# Mutating a minibinder against a ribosomal protein S5 acetyltransferase

The target was the ribosomal-protein-S5p-alanine acetyltransferase from Rhizobiaceae, or possibly one domain of it. The site spanned helices, strands and connecting loops, mixing aromatic and aliphatic side chains with charged and polar ones.

Target sequence: MTVLEGAKVRLRRVSSEDAEARFALGTDAEIVNMFGVSLSDAKPMTRDAVEQWAEGQANSPYAWAIEVEGCLVGEIKLHSINVHDRRASMAIGKYDRTRLGKGVGTEAIRLLLRHAFTELKLHRIGIRVLAYNERAIRAYTKCGFIIEGRERETAFVDGSWQDDLMMGLLSTEYLT

The starting minibinder, 68 residues long: SKEFNKLLYAMVQKAIDTDDKELFDKAKSMAKREYGDDVKFMDSRGRFLYLQVKDDGKYYLYLFFFFI

The two are predicted to dock like this:
Amino acid sequence: MTVLEGAKVRLRRVSSEDAEARFALGTDAEIVNMFGVSLSDAKPMTRDAVEQWAEGQANSPYAWAIEVEGCLVGEIKLHSINVHDRRASMAIGKYDRTRLGKGVGTEAIRLLLRHAFTELKLHRIGIRVLAYNERAIRAYTKCGFIIEGRERETAFVDGSWQDDLMMGLLSTEYLT
Amino acid sequence: SKEFNKLLYAMVQKAIDTDDKELFDKAKSMAKREYGDDVKFMDSRGRFLYLQVKDDGKYYLYLFFFFI
């Protein structure tokens, strides 16, 4: 697995040491709510759960820890990979709100997009995002993703039905 | 058990990574058989799923979260 190095952000392999850092960060209900988890369902991760997370991600060639100034602040990965069609979906998440409002998300996305298009030779990267997650939508748009559709009432969150936006980026549209 | 939860986690991760619905449904069935009503699957398609289980009087949350 390749380490992807930017100005402020380093994408690296998840390791067993990340379990303790992830456990210490806990679960922020407002953060998980932006990914479709009702506030009442947000529960702290157990130590056992974070250890299993770290082991699983460490074995994935498509999952990276997001590191800023030597600290774990989130993760980014490719999933739903289709080799024949040369496409994948991207997902990114943060664990530490104190660092992620300063361009960390967009830098992490750009590092992965460069790797995906230039080294993995993918043609297309897609994302799904809840329509109310305006910060994420702005970050994806800033990275060049284009809205391609709206999946109406696809998530039941906090007692109401919520839409997803589908966004995509083609290799021919990608800017370095 | 830890070993069962490790297997379940690996199955879910592979199912998500390869978009394998049959493997995902198998993981759901295994979790339901082992934990009954103490397990909850959250299908967020492109957002990570997480599995909330109760074991030994404690809640175990197996998370694949992606957030901004």

Every structure described here was a model of the two proteins together, and every outcome was predicted from such models, with nothing measured. Each round mutated the best design so far, the current lead, and was judged against it.

Round 1. Y9Q in the binder's first helix, together with I68Y at its C-terminus, ranked worse than the starting design. One mutation removed an aromatic ring and the other added one. Neither design could be placed reliably on the target, so the contacts offered no explanation.

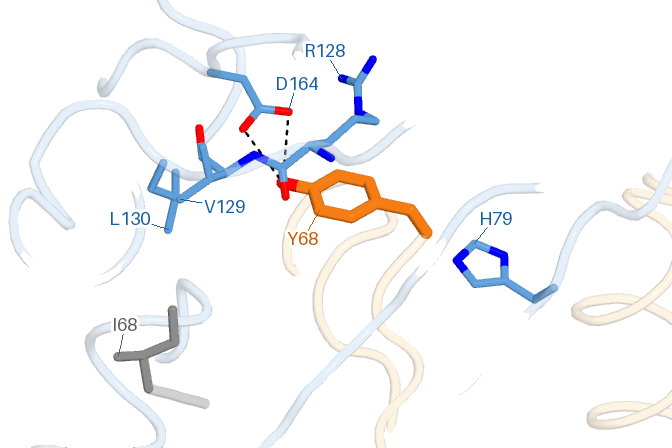
I68Y near target His79, Arg128 and Asp164, with the old binder laid onto the new pose, the old side chain gray, the new one orange and target residues blue. Here and below, any dashes link polar atoms that lie close in one sampled model; the text goes by what most predictions agree on, which may be fewer bonds.

Round 2. With D17N in helix 1 and L63F in strand 3, predicted affinity decreased. The pair removed a negative charge and enlarged a hydrophobic side chain, but the binder's position remained uncertain, and the loss could not be assigned to either.

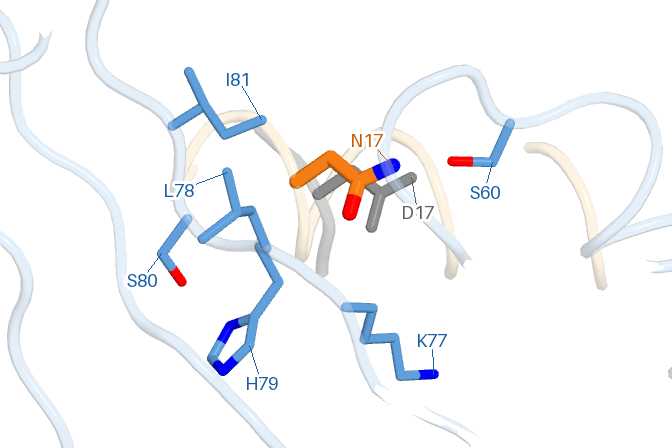
D17N beside target Ser60, Lys77, Ser80 and Ile81.

Round 3. D17F and L61F, which put phenylalanines into helix 1 and strand 3, weakened the modelled interaction. Again there was no dependable pose to interpret. Both replacements of binder Asp17 had now fared poorly, hinting that its carboxylate was useful, although each came with a second mutation.

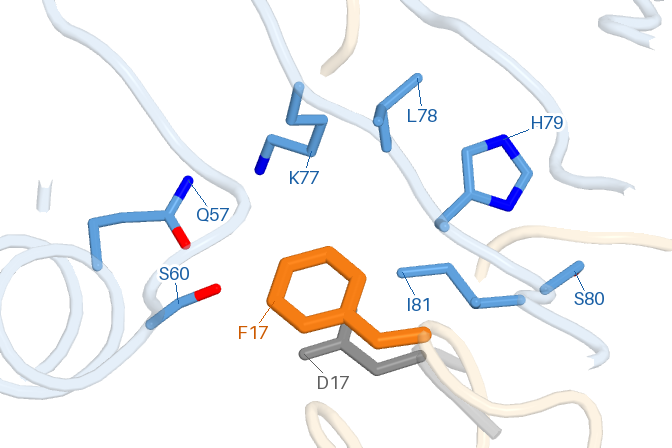
D17F with target Gln57, Ser60 and the stretch from Lys77 to Ile81.

Round 4. Combining Q52Y in strand 2 with Y59V in strand 3 left the ranking about the same. Adding a ring to one strand and removing one from another did not settle where the binder sat, and the starting design remained the current lead.

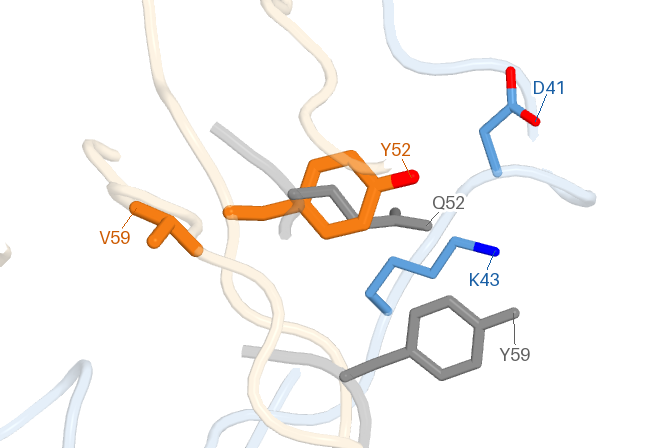
Q52Y and Y59V with target Asp41 and Lys43.

Round 5. L63A, alone in strand 3, was predicted to destabilize the complex. There were no trustworthy contacts to compare. Since the variant carrying phenylalanine here had also lost ground, leucine may have been a suitable size, whether for the binder's own fold or for the interface.

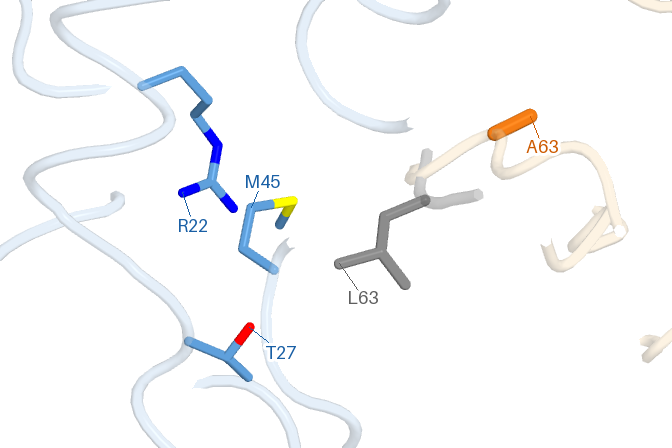
L63A with target Arg22, Thr27 and Met45.

Round 6. Q13M in helix 1 made no appreciable difference to predicted affinity. This variant did have an interpretable pose, with the methionine lying against target Gln57. The contact brought no evident advantage, and the mutation was not kept.

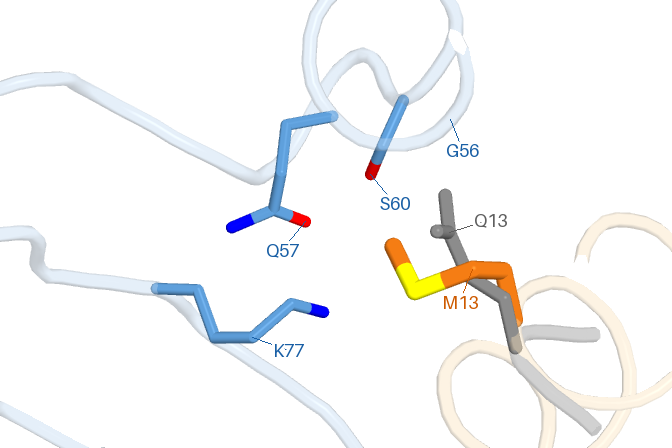
Q13M near target Gly56, Gln57, Ser60 and Lys77.

Round 7. I68Q strengthened the modelled interaction and was carried forward. Where the starting design had lacked a defined position, the new terminal glutamine rested against target Phe35. As the only mutation, it could take the credit. A flexible, polar amide may have suited this spot better than a branched hydrocarbon, though the packing alone did not establish why.

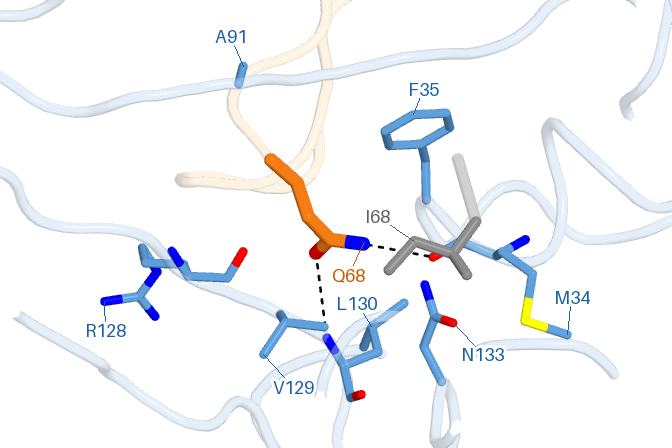
I68Q near target Phe35, Arg128 and Leu130, with the old binder superimposed on the new pose.

Round 8. R47N in a binder loop and F48L at the start of strand 2 ranked worse than the current lead. Binder Arg47 had lain against target Phe35 and Leu130 and formed a salt bridge with Asp164, despite the nearby positive charge of target Arg128. Binder Phe48 had covered target Phe35, Gly36 and Val37. With both side chains made smaller, the pose became uncertain, suggesting that at least one helped to locate the binder.

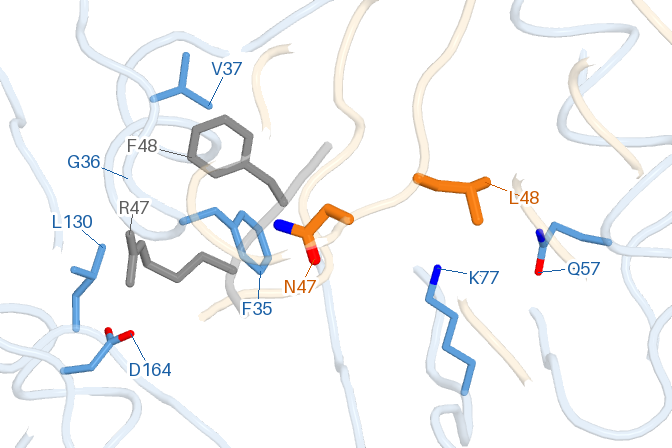
R47N and F48L, with the variant laid onto the earlier design's pose, near target Phe35, Gly36, Val37, Leu130 and Asp164.

Round 9. D55K in strand 2 and Y62L in strand 3 produced a large increase in predicted affinity, and both entered the current lead. Binder position 55 had no persistent target contact before or after. Binder Tyr62 had packed against target Thr46, whereas the leucine only grazed Asp48 and Ala49. More happened elsewhere: binder Tyr50 and Gln52 came against target Lys43, and binder Leu61 moved onto target Ala49, giving up its packing with Met45 and its main-chain hydrogen bond to Pro44. Binder Phe48 also left target Phe35. The gain may therefore have come from a reseating of the strands, with neither mutation's share isolated.

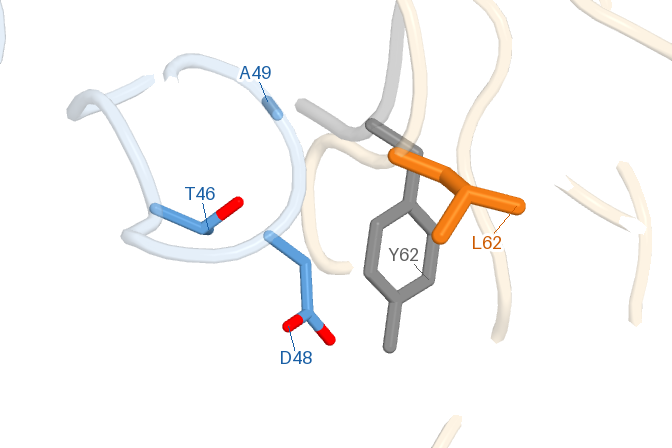
Y62L beside target Thr46, Asp48 and Ala49.

Round 10. The single mutation Y9M made the modelled interaction much weaker. From helix 1, the tyrosine had packed against Gln52, Trp53 and Gly56 on a target helix and hydrogen-bonded to Gln57. Methionine kept Gln52 and Gly56 but lost the other partners, and binder Phe64 parted from target Val50. New contacts from binder Gln13 and Asp17 around target Ser60 did not compensate. The position apparently needed tyrosine's combination of a broad ring and a polar tip, consistent with the result for the Y9Q variant.

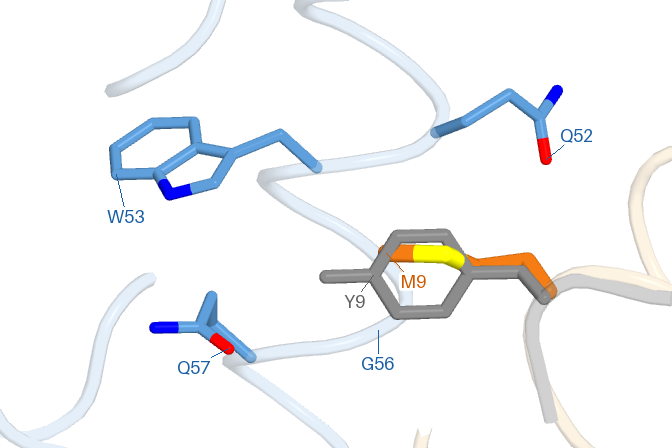
Y9M against target Gln52, Trp53, Gly56 and Gln57.

Round 11. Predicted affinity was essentially unchanged by D19E, in the loop after helix 1. The longer side chain stayed against target Ser80 and reached Arg87 to form a salt bridge. Such a pair can cost about as much in desolvation and lost flexibility as it returns, which may have happened here. The current lead kept Asp19.

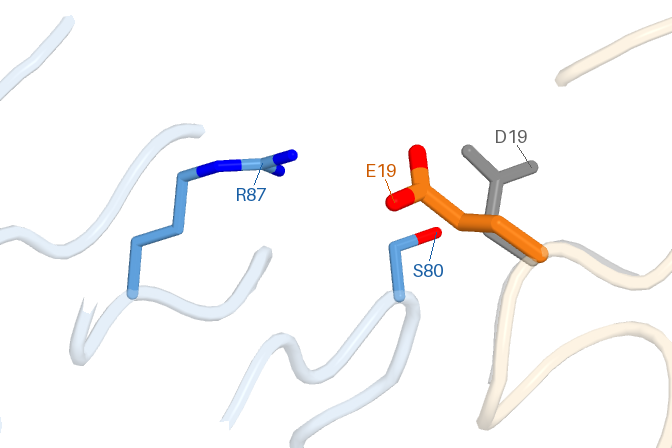
D19E with target Ser80 and Arg87.

Round 12. K6R in helix 1 and F67L near the C-terminus were together predicted to stabilize the complex, and both were retained. Arginine preserved the lysine's packing and salt bridge with target Glu55, although a backbone hydrogen bond to target Gln52 was absent in this model. Leucine kept the backbone hydrogen bond to target His79 without the ring's packing there, and binder Gln68 lost contact with target Val129. These changes, all losses, did not explain the improvement.

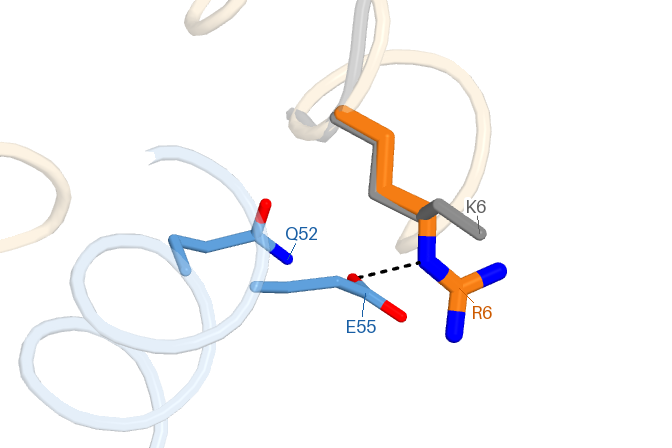
K6R beside target Gln52 and Glu55.

Round 13. The combination of L61H and F64I in strand 3 with terminal Q68Y ranked far worse. Binder Phe64 had spread across target Arg22, Met45, Ala49 and Trp53, of which isoleucine reached only Met45. Histidine at 61 abandoned target Thr46 and Ala49, packing instead against Lys43 and Met45 and hydrogen-bonding to that loop's backbone. Binder Met42 and Tyr50 lost their respective contacts with target Asp41 and Lys43. Tyrosine at 68 retained the glutamine's hydrogen bonds to target Ile92 and Asp164 and added packing against Val129 and Leu130. Disruption along strand 3 thus seemed the likelier cause, though the mutations were not separated.

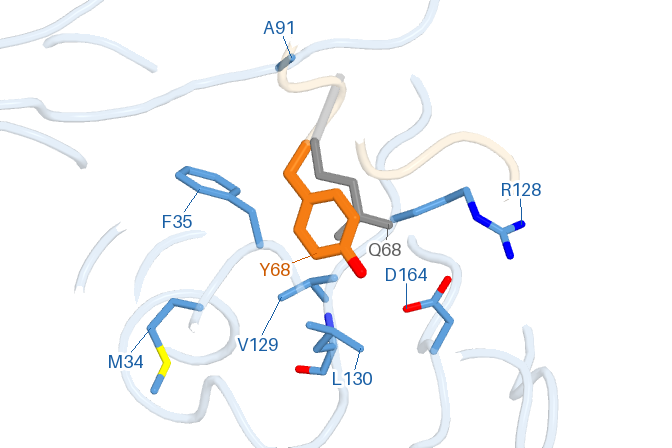
Q68Y among target Phe35, Arg128, Val129, Leu130 and Asp164.

Round 14. Predicted affinity increased with Q13N, Q52E and Y60E, and all three joined the current lead. In helix 1, the shorter Asn13 kept the hydrogen bond to target Gln57 and added one to Lys77. In strand 2, Glu52 added a salt bridge to the existing packing against target Lys43. Position 60 in strand 3 only brushed target Thr46 in either form. Salt bridges also appeared between binder Asp17 and target Lys77, and between binder Lys55 and target Asp48, while binder Phe64 lost target Arg22 and binder Phe66 lost a backbone hydrogen bond to target Lys77. Better charge matching was a plausible reason for the joint gain.

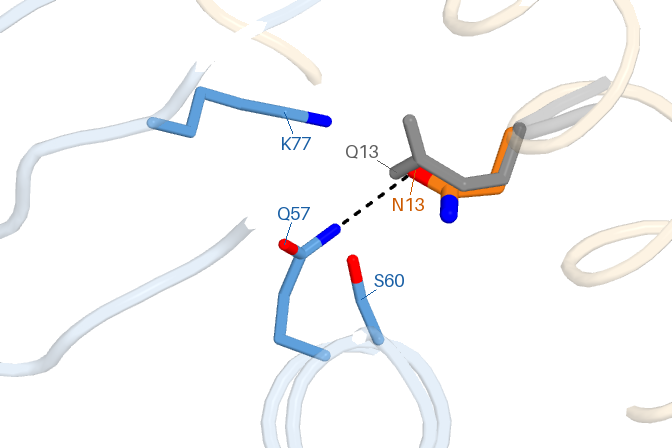
Q13N with target Gln57, Ser60 and Lys77.

Round 15. R47M with L61D was predicted to destabilize the complex severely. The loop arginine had hydrogen-bonded to the backbone of target Phe35 and packed against Phe35, Leu130 and Ala155. The strand leucine had nestled among target Lys43, Met45 and Ala49, with a backbone hydrogen bond to Thr46. The variant could no longer be positioned with confidence. Methionine lacks arginine's side-chain donors, and aspartate would bring a charge into largely nonpolar packing, so either could have been responsible.

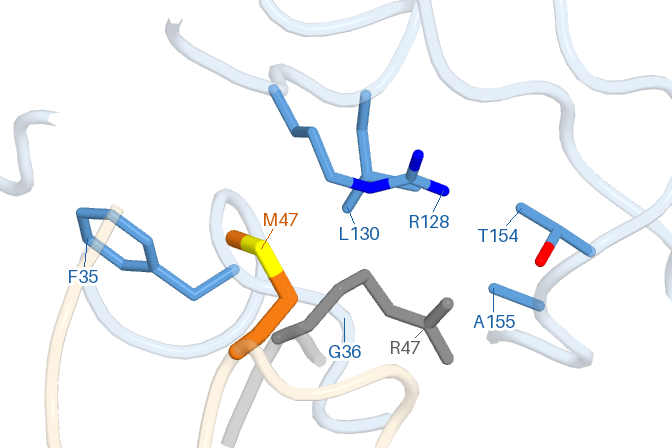
R47M near target Phe35, Arg128, Leu130 and Ala155.

Round 16. M42R in strand 1 and F66P in strand 3 sharply decreased predicted affinity. Arginine formed a salt bridge with target Asp41 but lost the methionine's contact with Lys43. Binder Phe66 had lain against target Val32 and Phe35, whereas proline met Trp53 and Glu75. Binder Arg6, Asn13 and Arg47 each lost hydrogen bonding as well. Proline has neither an aromatic ring nor a backbone NH and may have distorted the strand's end, although M42R could also have contributed.

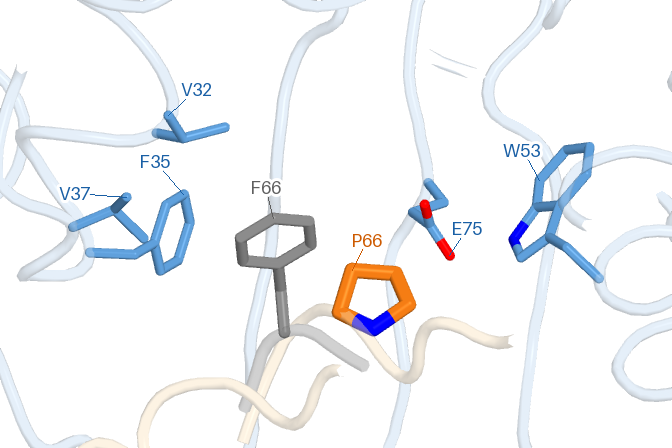
F66P with target Val32, Phe35, Trp53 and Glu75.

Round 17. R6F in helix 1 and R45Q in a loop ranked about level with the current lead and were not adopted. Phenylalanine preserved the packing against target Glu55 and the backbone hydrogen bond to target Gln52, but could not form the salt bridge. Glutamine lost binder Arg45's salt bridge with target Glu151 and found no lasting partner. Unless opposing effects cancelled, these ion pairs contributed little.

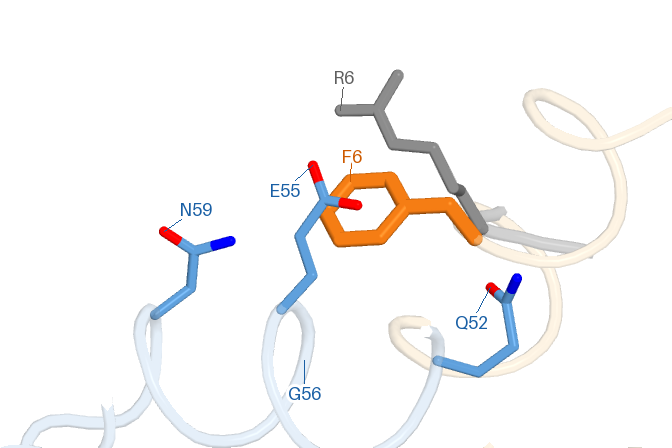
R6F beside target Gln52, Glu55, Gly56 and Asn59.

Round 18. With R6A, M42L and F66W, the modelled interaction got weaker. Alanine in helix 1 kept the backbone hydrogen bond to target Gln52 but lost Glu55 entirely, and leucine in strand 1 no longer held target Asp41 or Lys43. Tryptophan in strand 3 met target Val32 and Phe35, as phenylalanine had. Binder Leu67 gained packing against target His79, but binder Phe48 left target Gly36, and binder Tyr50 and Leu61 left target Lys43. Reduced packing probably explained the decline, with no one mutation singled out.

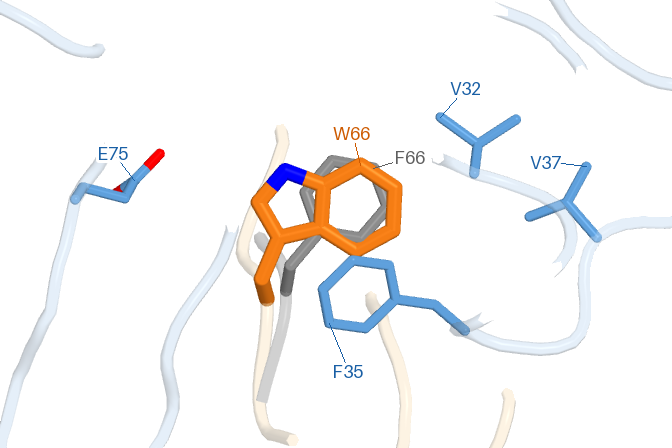
F66W with target Val32, Phe35, Val37 and Glu75.

The best design overall came from round 14 and carried K6R, Q13N, Q52E, D55K, Y60E, Y62L, F67L and I68Q. It ranked far better than the start, and its interface was predicted with confidence.

Final sequence: SKEFNRLLYAMVNKAIDTDDKELFDKAKSMAKREYGDDVKFMDSRGRFLYLEVKKDGKYELLLFFFLQ

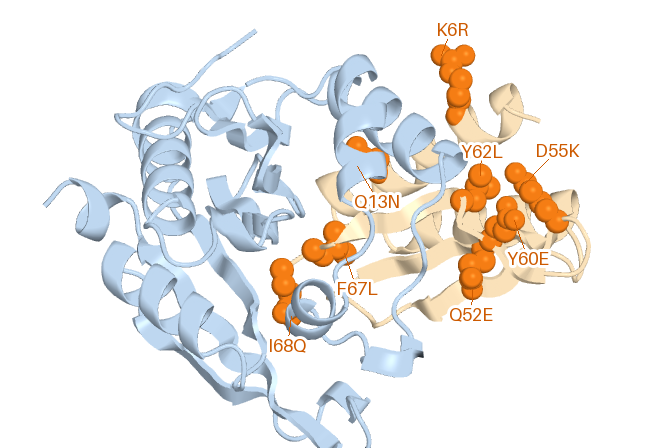
The whole final complex, with the target pale blue, the binder pale orange and side chains that differ from the start as orange spheres.

Along the binder's first helix, the predictions favored tyrosine at position 9, packing against target Trp53 and hydrogen-bonding to Gln57. At the C-terminus they favored glutamine over isoleucine, and in the final model Gln68 lay against target Phe35 and Arg128 while hydrogen-bonding to Asp164 and the Ile92 backbone. Leucine was preferred to alanine at binder position 63, which ended up against target Gln52. These preferences rested on single mutations and were the clearest.

The combined mutations suggested a preference for hydrophobic packing from the binder's strands: Leu61 and Phe64 around target Met45 and Ala49, an aromatic ring at 66 against target Val32 and Phe35, and Met42, Phe48 and Tyr50 along the target loop from Gly36 to Lys43. The favored design also kept binder Arg47 at target Phe35 and matched the target's charges, offering Asn13 and Asp17 to target Lys77, Glu52 to target Lys43, and Lys55 to target Asp48. At binder position 6, enough bulk to reach target Glu55 seemed more useful than charge.

The predictions disfavored variants that removed the ring at binder position 9, 48 or 64, replaced Arg47, put a polar residue at 61 or introduced proline at 66. Gaining or losing salt bridges at positions 6, 19 and 45 made little apparent difference, so they favored preserving the packed interface first and matching charges around it.